The target is an antitoxin SocA-like Panacea domain-containing protein from Pseudomonadota, and the sequence here may be just one domain of it.

Target sequence: MAYSAVSVANSIIKLANEKGVNDLTPMKLQKLMYFTQFFYLKNFHELLINDNFVRWKFGPVIPSIYYQLKVYGANRINSYIRQLSPNNEAIVYMMADDDYRGRAVLNKVFEKLGSLNAIQLSALTHRENSSWSKNKTLDTVITVQEMENSEI

Starting design, a 90-residue minibinder: SIQDNVDLSYEDLEEAFDQFEALLRAKGYSEKDIERISYKLLVKLAALMAGSMVLNSNGQFVYVDGAPDDDNPEENKIVDDFLIEYLKKR

The predicted pose of the binder on its target:
């Protein structure tokens, strides 16, 4: 039951707007996506997001989301990411409304981490015993096993 | 102020850290020490963005609540001097 990265990204953008989080930059979005995946895996032993997180210099990143949001630079994201449906319609995909497990984790991530800035979140991903720190080589995939064996 | 100029894109951060790491390599630091000291720069940037750290009259970044920064003053000076110069140029 894993979602596309875009579906989860859009759900985070929506929740940020609802909670009045007004500093959701591309970098902050990437980190909140990572922590959502990490904590979902820890709680349910399943993946929420079916795309890979890659070790970049400032923490875990889903590269496709980075390139789609690059235009914002350091600015707040103010639009959803649109994708073409099989019928060539531009659609905003989101997590299912009734995915109470996924939405519970997302809400908890916002409660605990949503007030931190993007750089604070990046620093958390670099801590000793983090999944990012288990391999020194950038541009490698952070594996499920690495996340399962890590504290953050 | 310097604190007001810490909103950085991913590209700005990459540029800043590439410059900082090149400085450390020129000083003869090992890659392991560069990694550790670069983390100190990251933590200070995070604190500046959060408003929990300010520049004092001695040219040192200090926490607003008086919490101690860390126990390596040589490394702190290298980090602080770089950060001051980088943020002034923005």
């Amino acid at each position: 039951m894993a979602y596309s990265a875009v579906s989860v990204a859009n759900s985070i953008i929506k929740l940020a707007n609802e909670k009045g989080v007004n500093d959701l930059t591309p970098m902050k979005l990437q980190k909140l996506m990572y922590f959502t995946q990490f904590f979902y895996l820890k709680n349910f032993h399943e993946l929420l997001i079916n795309d890979n997180f890659v070790r970049w210099k400032f923490g875990p990143v889903i590269p496709s989301i980075y390139y789609q949001l690059k235009v914002y630079g350091a600015n707040r994201i103010n639009s959803y990411i649109r994708q073409l449906s099989p019928n060539n319609e531009a659609i905003v995909y989101m997590m299912a409304d009734d995915d109470y497990r996924g939405r519970a984790v997302l809400n908890k991530v916002f409660e605990k981490l949503g007030s931190l800035n993007a750089i604070q979140l990046s620093a958390l991903t670099h801590r000793e015993n983090s999944s990012w720190s288990k391999n020194k080589t950038l541009d490698t995939v952070i594996t499920v096993q690495e996340m399962e064996n890590s504290e953050i | 102020s310097i604190q007001d100029n810490v909103d950085l894109s991913y590209e700005d951060l990459e540029e800043a850290f590439d410059q900082f790491e090149a400085l450390l390599r020129a000083k003869g630091y090992s890659e392991k020490d560069i990694e550790r000291i670069s983390y100190k720069l990251l933590v200070k940037l995070a604190a500046l963005m959060a408003g929990s750290m300010v520049l004092n009259s001695n040219g040192q970044f200090v926490y607003v609540d008086g919490a101690p920064d860390d126990d390596n003053p040589e490394e702190n000076k290298i980090v602080d001097d770089f950060l001051i110069e980088y943020l002034k140029k923005r």

The target's site combines nonpolar M27, F58, I119 and A123 with polar Y66, N117, Q120 and H126, the lysines K57, K70 and K136, and a loop at G73 and A74. The binder meets it with two helices and the loop before them. What each sequence change does is inferred from modelled interfaces, so structures and outcomes alike are computed, not measured.

## Step 1: Positions 18 and 39

Problem: What are D18→E and Y39→R likely to do to binding?

Solution: Likely diminish it, so the starting sequence remains the working design. In helix 1, D18 forms a salt bridge with target K57; in helix 2, Y39 rests against target A123 and H126. Neither new residue holds a steady contact, although glutamate preserves the charge. Either loss could be responsible.

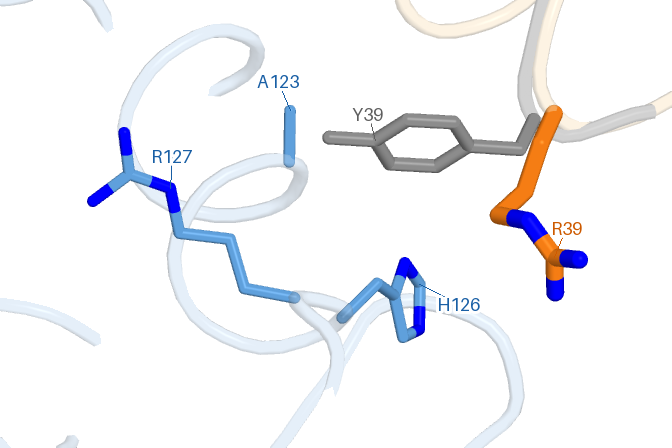
Y39→R beside target A123, H126 and R127, with the old side chain gray, the new one orange and target residues blue. Dashes in these pictures mark polar contacts in a single prediction; some don't hold up in repeat predictions, and the text doesn't count them.

## Step 2: Positions 7 and 39

Problem: Is the variant with D7→N and Y39→E a weaker or stronger partner for the target?

Solution: Stronger, by prediction, and both replacements are kept. In the binder's loop, N7 settles against target A74, which D7 only grazed. E39 gives up tyrosine's contact with target A123 but gains a hydrogen bond to H126, whose ring can donate to a carboxylate. Either replacement, or both, may supply the benefit.

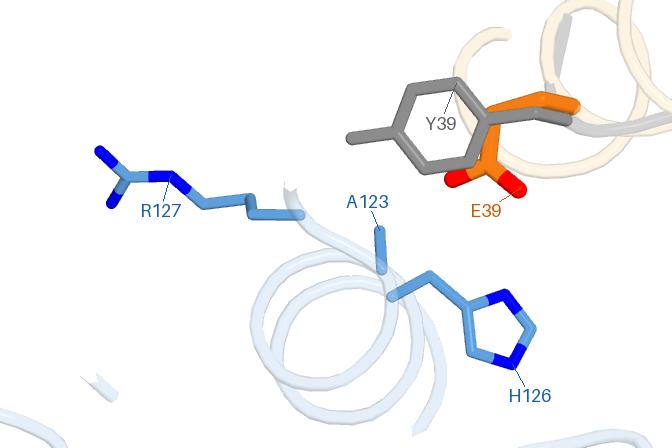
Y39→E with target A123, H126 and R127.

## Step 3: Position 46

Problem: After A46→T, does the binder hold the target more or less avidly?

Solution: Far less avidly, the model suggests. In helix 2, A46 nestles against target I119 and Q120 and makes a backbone hydrogen bond to N117. With threonine, the binder cannot be placed reliably. A branched side chain probably needs more room than this close approach allows, and alanine stays.

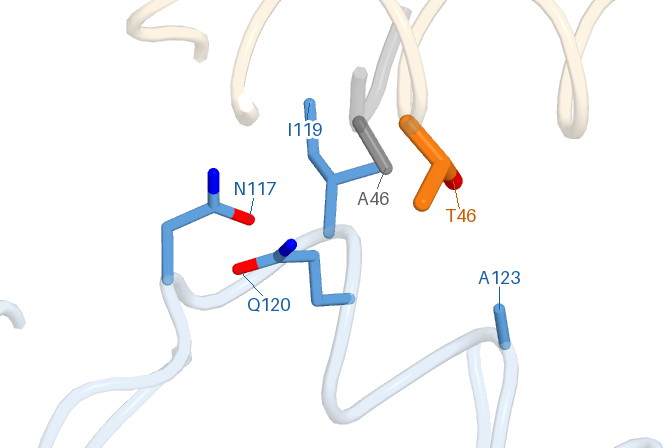
A46→T among target N117, I119, Q120 and A123.

## Step 4: Positions 9 and 11

Problem: Does pairing S9→D with E11→D improve binding, or is it a liability?

Solution: It is a predicted liability and is dropped. D9 lies against target G73 and A74, as serine did. In helix 1, E11 hydrogen-bonds to target Y66; the shorter D11 has a salt bridge with target K70 but lacks that bond, perhaps for want of reach. Binder Y10 also loses contact with target F58.

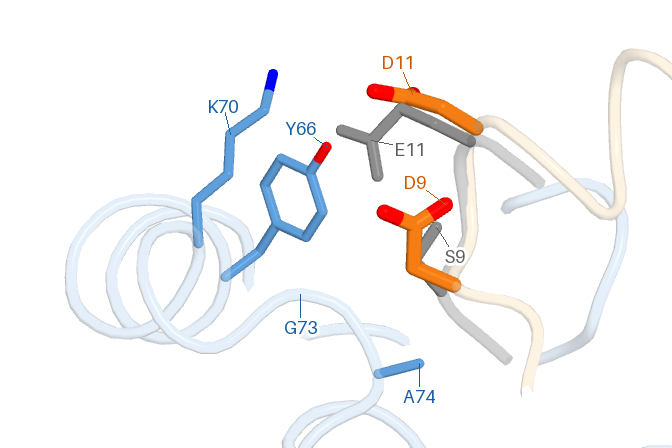
S9→D and E11→D with target Y66, K70, G73 and A74.

## Step 5: Positions 8, 13 and 45

Problem: How should the variant with L8→F, L13→M and L45→P rank against the working design?

Solution: Far below it in predicted binding. Binder L8 and L45 only brush the target, whereas L13 fits against its nonpolar M27, F58 and I119. The variant yields no dependable arrangement. Proline may disrupt helix 2, but its effect cannot be separated from the others.

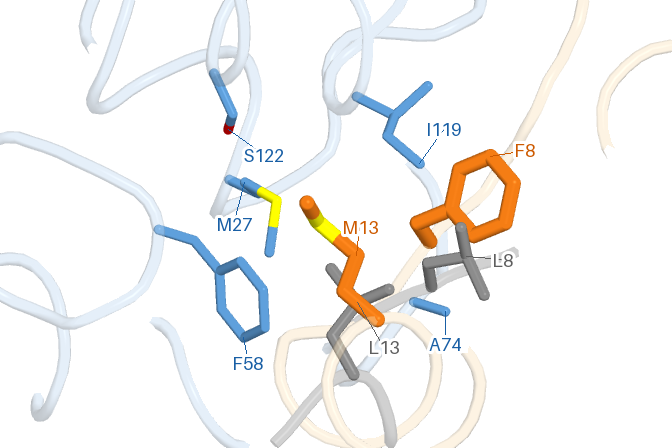
L13→M and L8→F with target M27, F58, A74, I119 and S122.

## Step 6: Position 8

Problem: L8→K: keep or toss, binding-wise?

Solution: Toss; predicted binding worsens. Leucine and lysine both just skim target A74, so the contacts do not explain the decline. One possibility is that added positive charge is unwelcome near a site already rich in lysine.

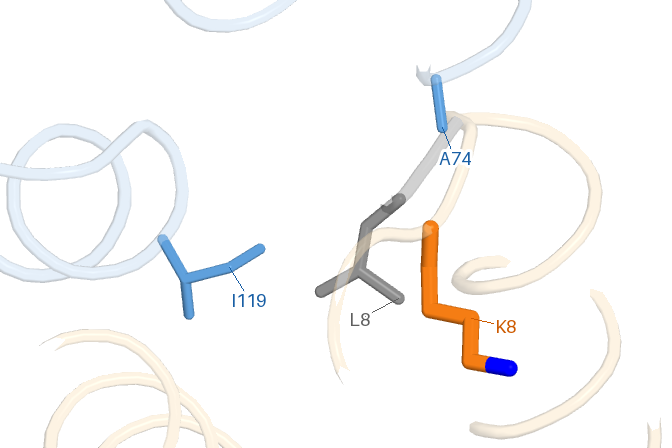
L8→K near target A74 and I119.

## Step 7: Position 50

Problem: What is A50→R likely to do to binding?

Solution: Likely diminish it sharply, so alanine stays. In helix 2, A50 lightly touches target N117 and Q120. Arginine leans more fully on Q120, but more contact need not mean a better fit. Its bulk or charge may be hard to accommodate one turn from the close approach at binder position 46.

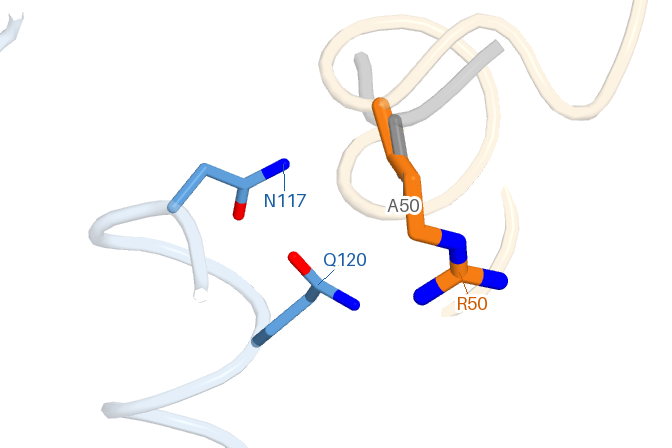
A50→R beside target N117 and Q120.

## Step 8: Positions 16 and 78

Problem: Do A16→M and I78→V make the binder a weaker or stronger partner?

Solution: Stronger, it appears from the model, and both join the working design. Position 16 in helix 1 and position 78 in helix 3 make no lasting target contact before or after. The contacts offer no explanation, though a change in the binder's internal packing is conceivable.

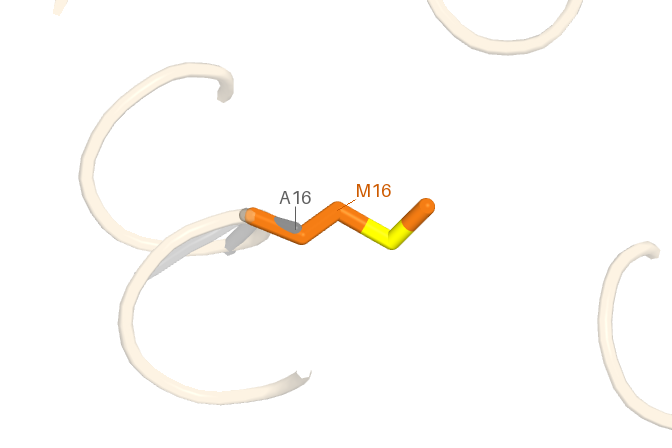
A16→M, with no target residue close enough to be drawn.

## Step 9: Positions 9, 11 and 39

Problem: After S9→R, E11→N and E39→S, is the target bound more or less avidly?

Solution: Much less avidly, by prediction, and none is kept. In the working design, S9 sits against target G73 and A74, E11 engages target Y66 and K70, and E39 hydrogen-bonds to target H126. The variant's placement is uncertain. Removing two acids while adding arginine plausibly suits this positive site poorly, though no single replacement can be blamed.

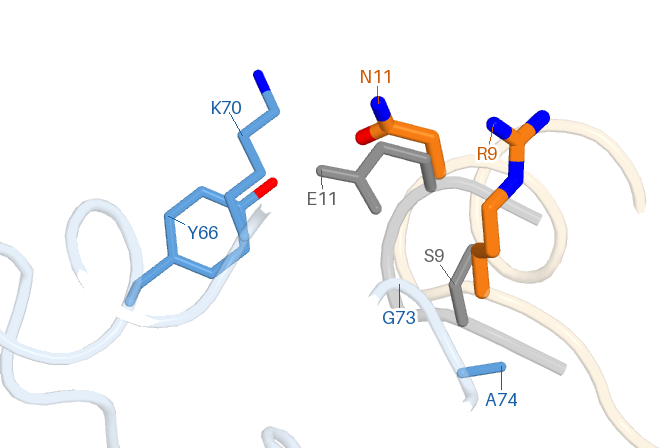
S9→R and E11→N with target Y66, K70, G73 and A74.

## Step 10: Positions 10, 13 and 46

Problem: Do Y10→F, L13→V and A46→R improve binding, or are they a liability?

Solution: They are a severe liability in the model, which finds no convincing complex. Binder Y10 contacts target W56, F58 and Y66 and hydrogen-bonds to the K57 backbone; phenylalanine keeps its ring but lacks its hydroxyl. Valine shortens the nonpolar side chain at 13, and arginine adds bulk where threonine was already poorly tolerated. All three could contribute.

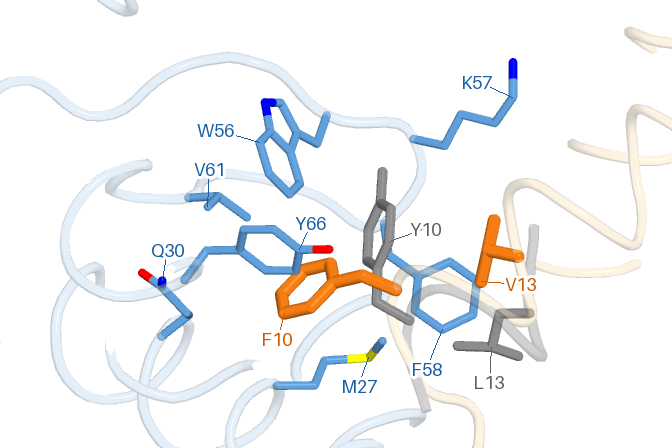
Y10→F and L13→V with target M27, Q30, W56, K57, F58, V61 and Y66.

## Step 11: Positions 11 and 35

Problem: Where does the variant with E11→R and E35→P rank against the working design?

Solution: Far below it in computed binding. R11 loses glutamate's hydrogen bond to target Y66 and salt bridge with K70. P35 loses the salt bridge to target K136 and may distort helix 2. Elsewhere, binder Y10 changes partners and A50 meets target Q120, while L42 leaves target I119 and A46 loses its bond to target N117, suggesting a shifted fit.

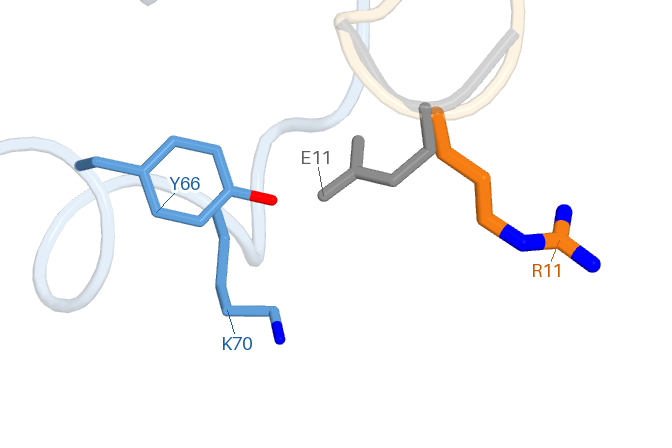
E11→R beside target Y66 and K70.

## Step 12: Positions 11 and 13

Problem: E11→K with L13→V: keep or toss?

Solution: Toss; expected binding worsens greatly. K11 holds neither target Y66 nor K70, and like charges may repel. The smaller V13 still reaches target F58 and I119 but misses M27. Binder Y10 and F17 also lose their contacts with target K57. Charge reversal and looser packing may both matter.

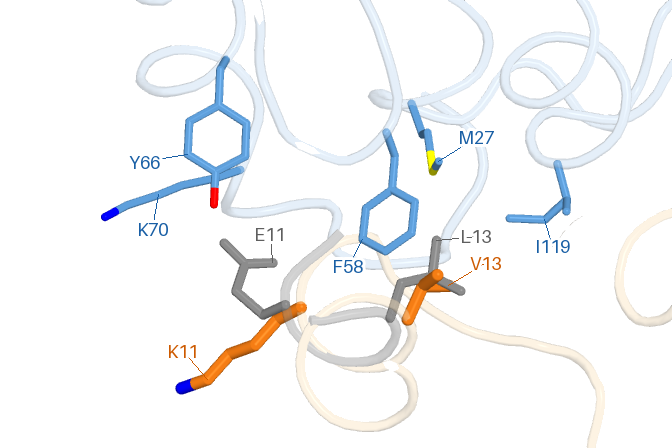
L13→V and E11→K with target M27, F58, Y66, K70 and I119.

## Step 13: Position 9

Problem: What is S9→D alone likely to do to binding?

Solution: Likely almost nothing, so serine stays. Either residue lies against target G73 and A74. Binder Y10 trades contacts with target K57 and F58 for ones with K31 and V61, at no apparent net cost. This points to E11→D as the likelier trouble in step 4, although the working design has since changed.

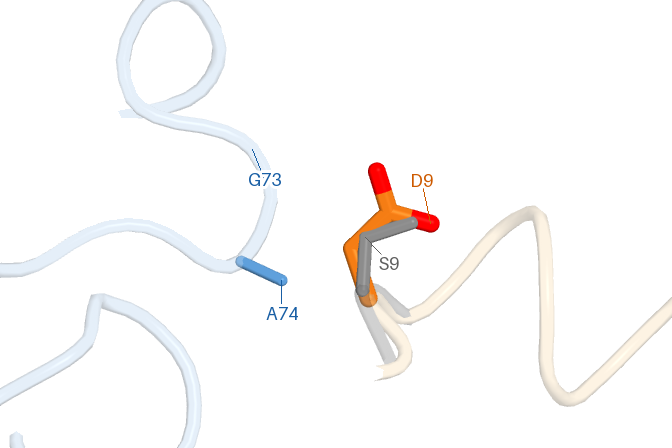
S9→D beside target G73 and A74.

## Step 14: Position 46

Problem: Is the A46→G variant a weaker or stronger partner for the target?

Solution: Stronger, the prediction says, and glycine is carried forward. G46 retains the backbone hydrogen bond to target N117 while shedding alanine's contacts with I119 and Q120. Glycine usually costs a helix some stability, so the gain suggests that even a methyl group crowds this spot.

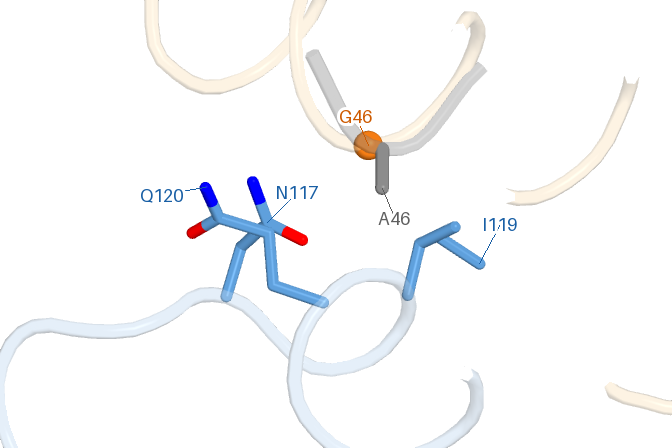
A46→G with target N117, I119 and Q120.

## Step 15: Positions 8, 49 and 83

Problem: After L8→M, M49→A and L83→M, does the binder hold on more or less avidly?

Solution: More avidly, it seems from the model, and all three are kept. M8 grazes target M27 as well as A74. In helix 2, M49 rested on target I119, whereas A49 only skims N117. Position 83 in helix 3 has no steady target contact either way. Less bulk at 49 may ease the helix's approach, but the credit cannot be divided.

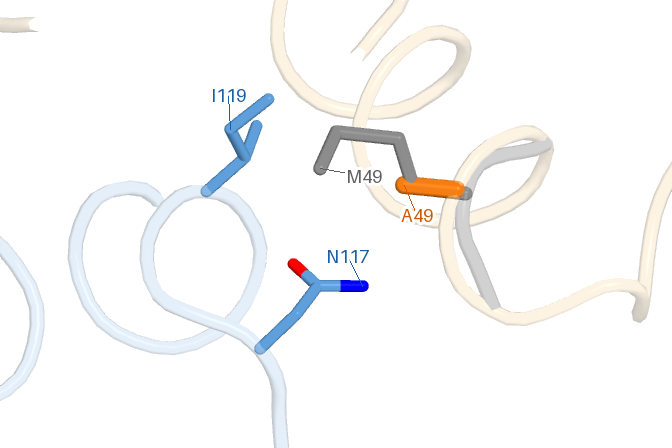
M49→A near target N117 and I119.

## Step 16: Positions 42 and 46

Problem: Does combining L42→V with G46→N improve binding, or is it a liability?

Solution: It is a large predicted liability. Binder L42 spans target F58, I119 and A123, and G46 bonds to target N117 through the backbone. The variant has no trustworthy docking. Valine may fall short of the nonpolar patch, while asparagine may crowd the neighboring turn.

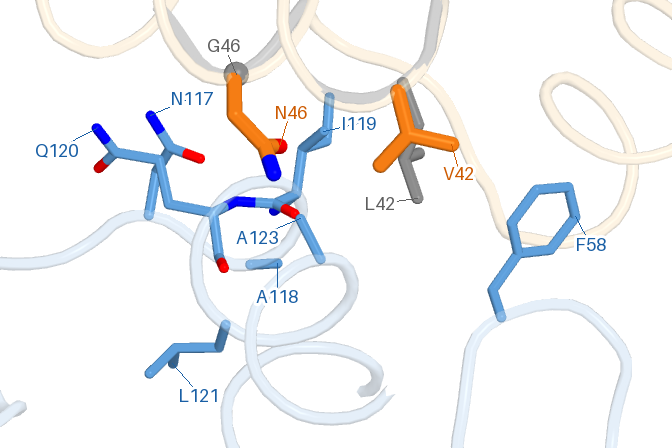
L42→V and G46→N, laid onto the earlier design's pose, with target F58, N117, A118, I119, Q120, L121 and A123.

## Step 17: Position 46

Problem: How should the G46→P variant rank against the working design?

Solution: Far below it in modelled binding. Proline presses against target I119, Q120 and A123, but the backbone bond to N117 disappears. So do the links from binder L13, E35 and E39 to target I119, K136 and H126, respectively. The rigid ring probably bends or displaces helix 2.

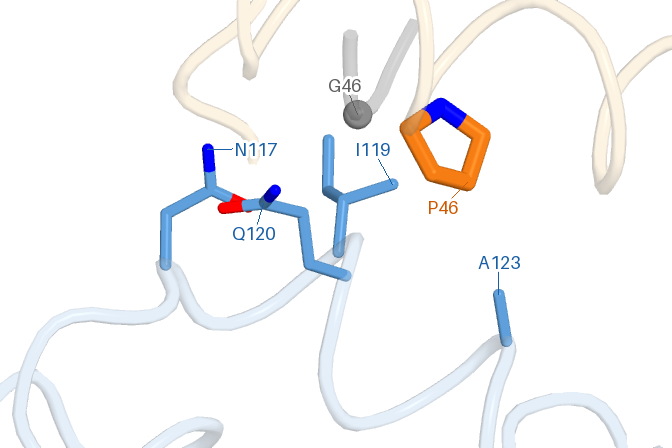
G46→P among target N117, I119, Q120 and A123.

## Step 18: Positions 46 and 49

Problem: G46→L with A49→H: keep or toss, as far as binding goes?

Solution: Toss; predicted binding falls steeply. Binder G46 and A49 both lie by target N117, and with the larger residues the model cannot settle on a reliable complex. Crowding is again a reasonable inference, though histidine's share is unknown.

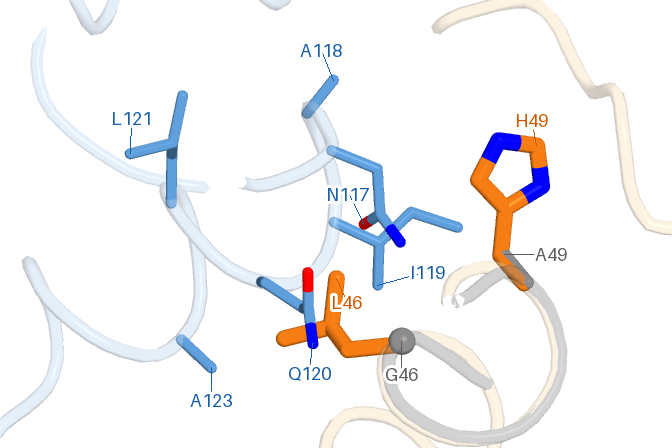
G46→L and A49→H, laid onto the earlier design's pose, with target N117, A118, I119, Q120, L121 and A123.

## What the target wants

The best design comes from step 15 and ranks far above the start in predicted binding. It carries D7→N, L8→M, A16→M, Y39→E, A46→G, M49→A, I78→V and L83→M.

Final sequence: SIQDNVNMSYEDLEEMFDQFEALLRAKGYSEKDIERISEKLLVKLGALAAGSMVLNSNGQFVYVDGAPDDDNPEENKVVDDFMIEYLKKR

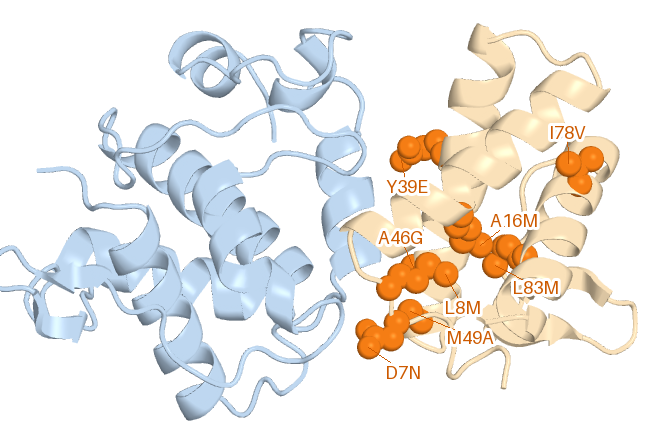
The whole final complex, with the target pale blue, the binder pale orange and side chains that differ from the start as orange spheres.

The predictions favor a nonpolar center: aromatic binder residues at 10 and 17 against target F58, and leucines at 13, 42 and 45 across target M27, F58, I119 and A123. Around it they favor glutamates, with binder E11 meeting target Y66 and K70, E21 meeting K57, E35 meeting K136 and E39 meeting H126. Binder N7 and serine or aspartate at 9 suit the target's loop at A74. Much of this rests on combined replacements or, for binder F17 and E21, on contacts alone.

The clearest preference is for little bulk where helix 2 passes target N117 and Q120: glycine at binder position 46, alanine over arginine at 50, and possibly alanine at 49. The predictions argue against adding positive charge at the interface, shortening binder E11 or the central leucines, putting proline in helix 2, and enlarging position 46.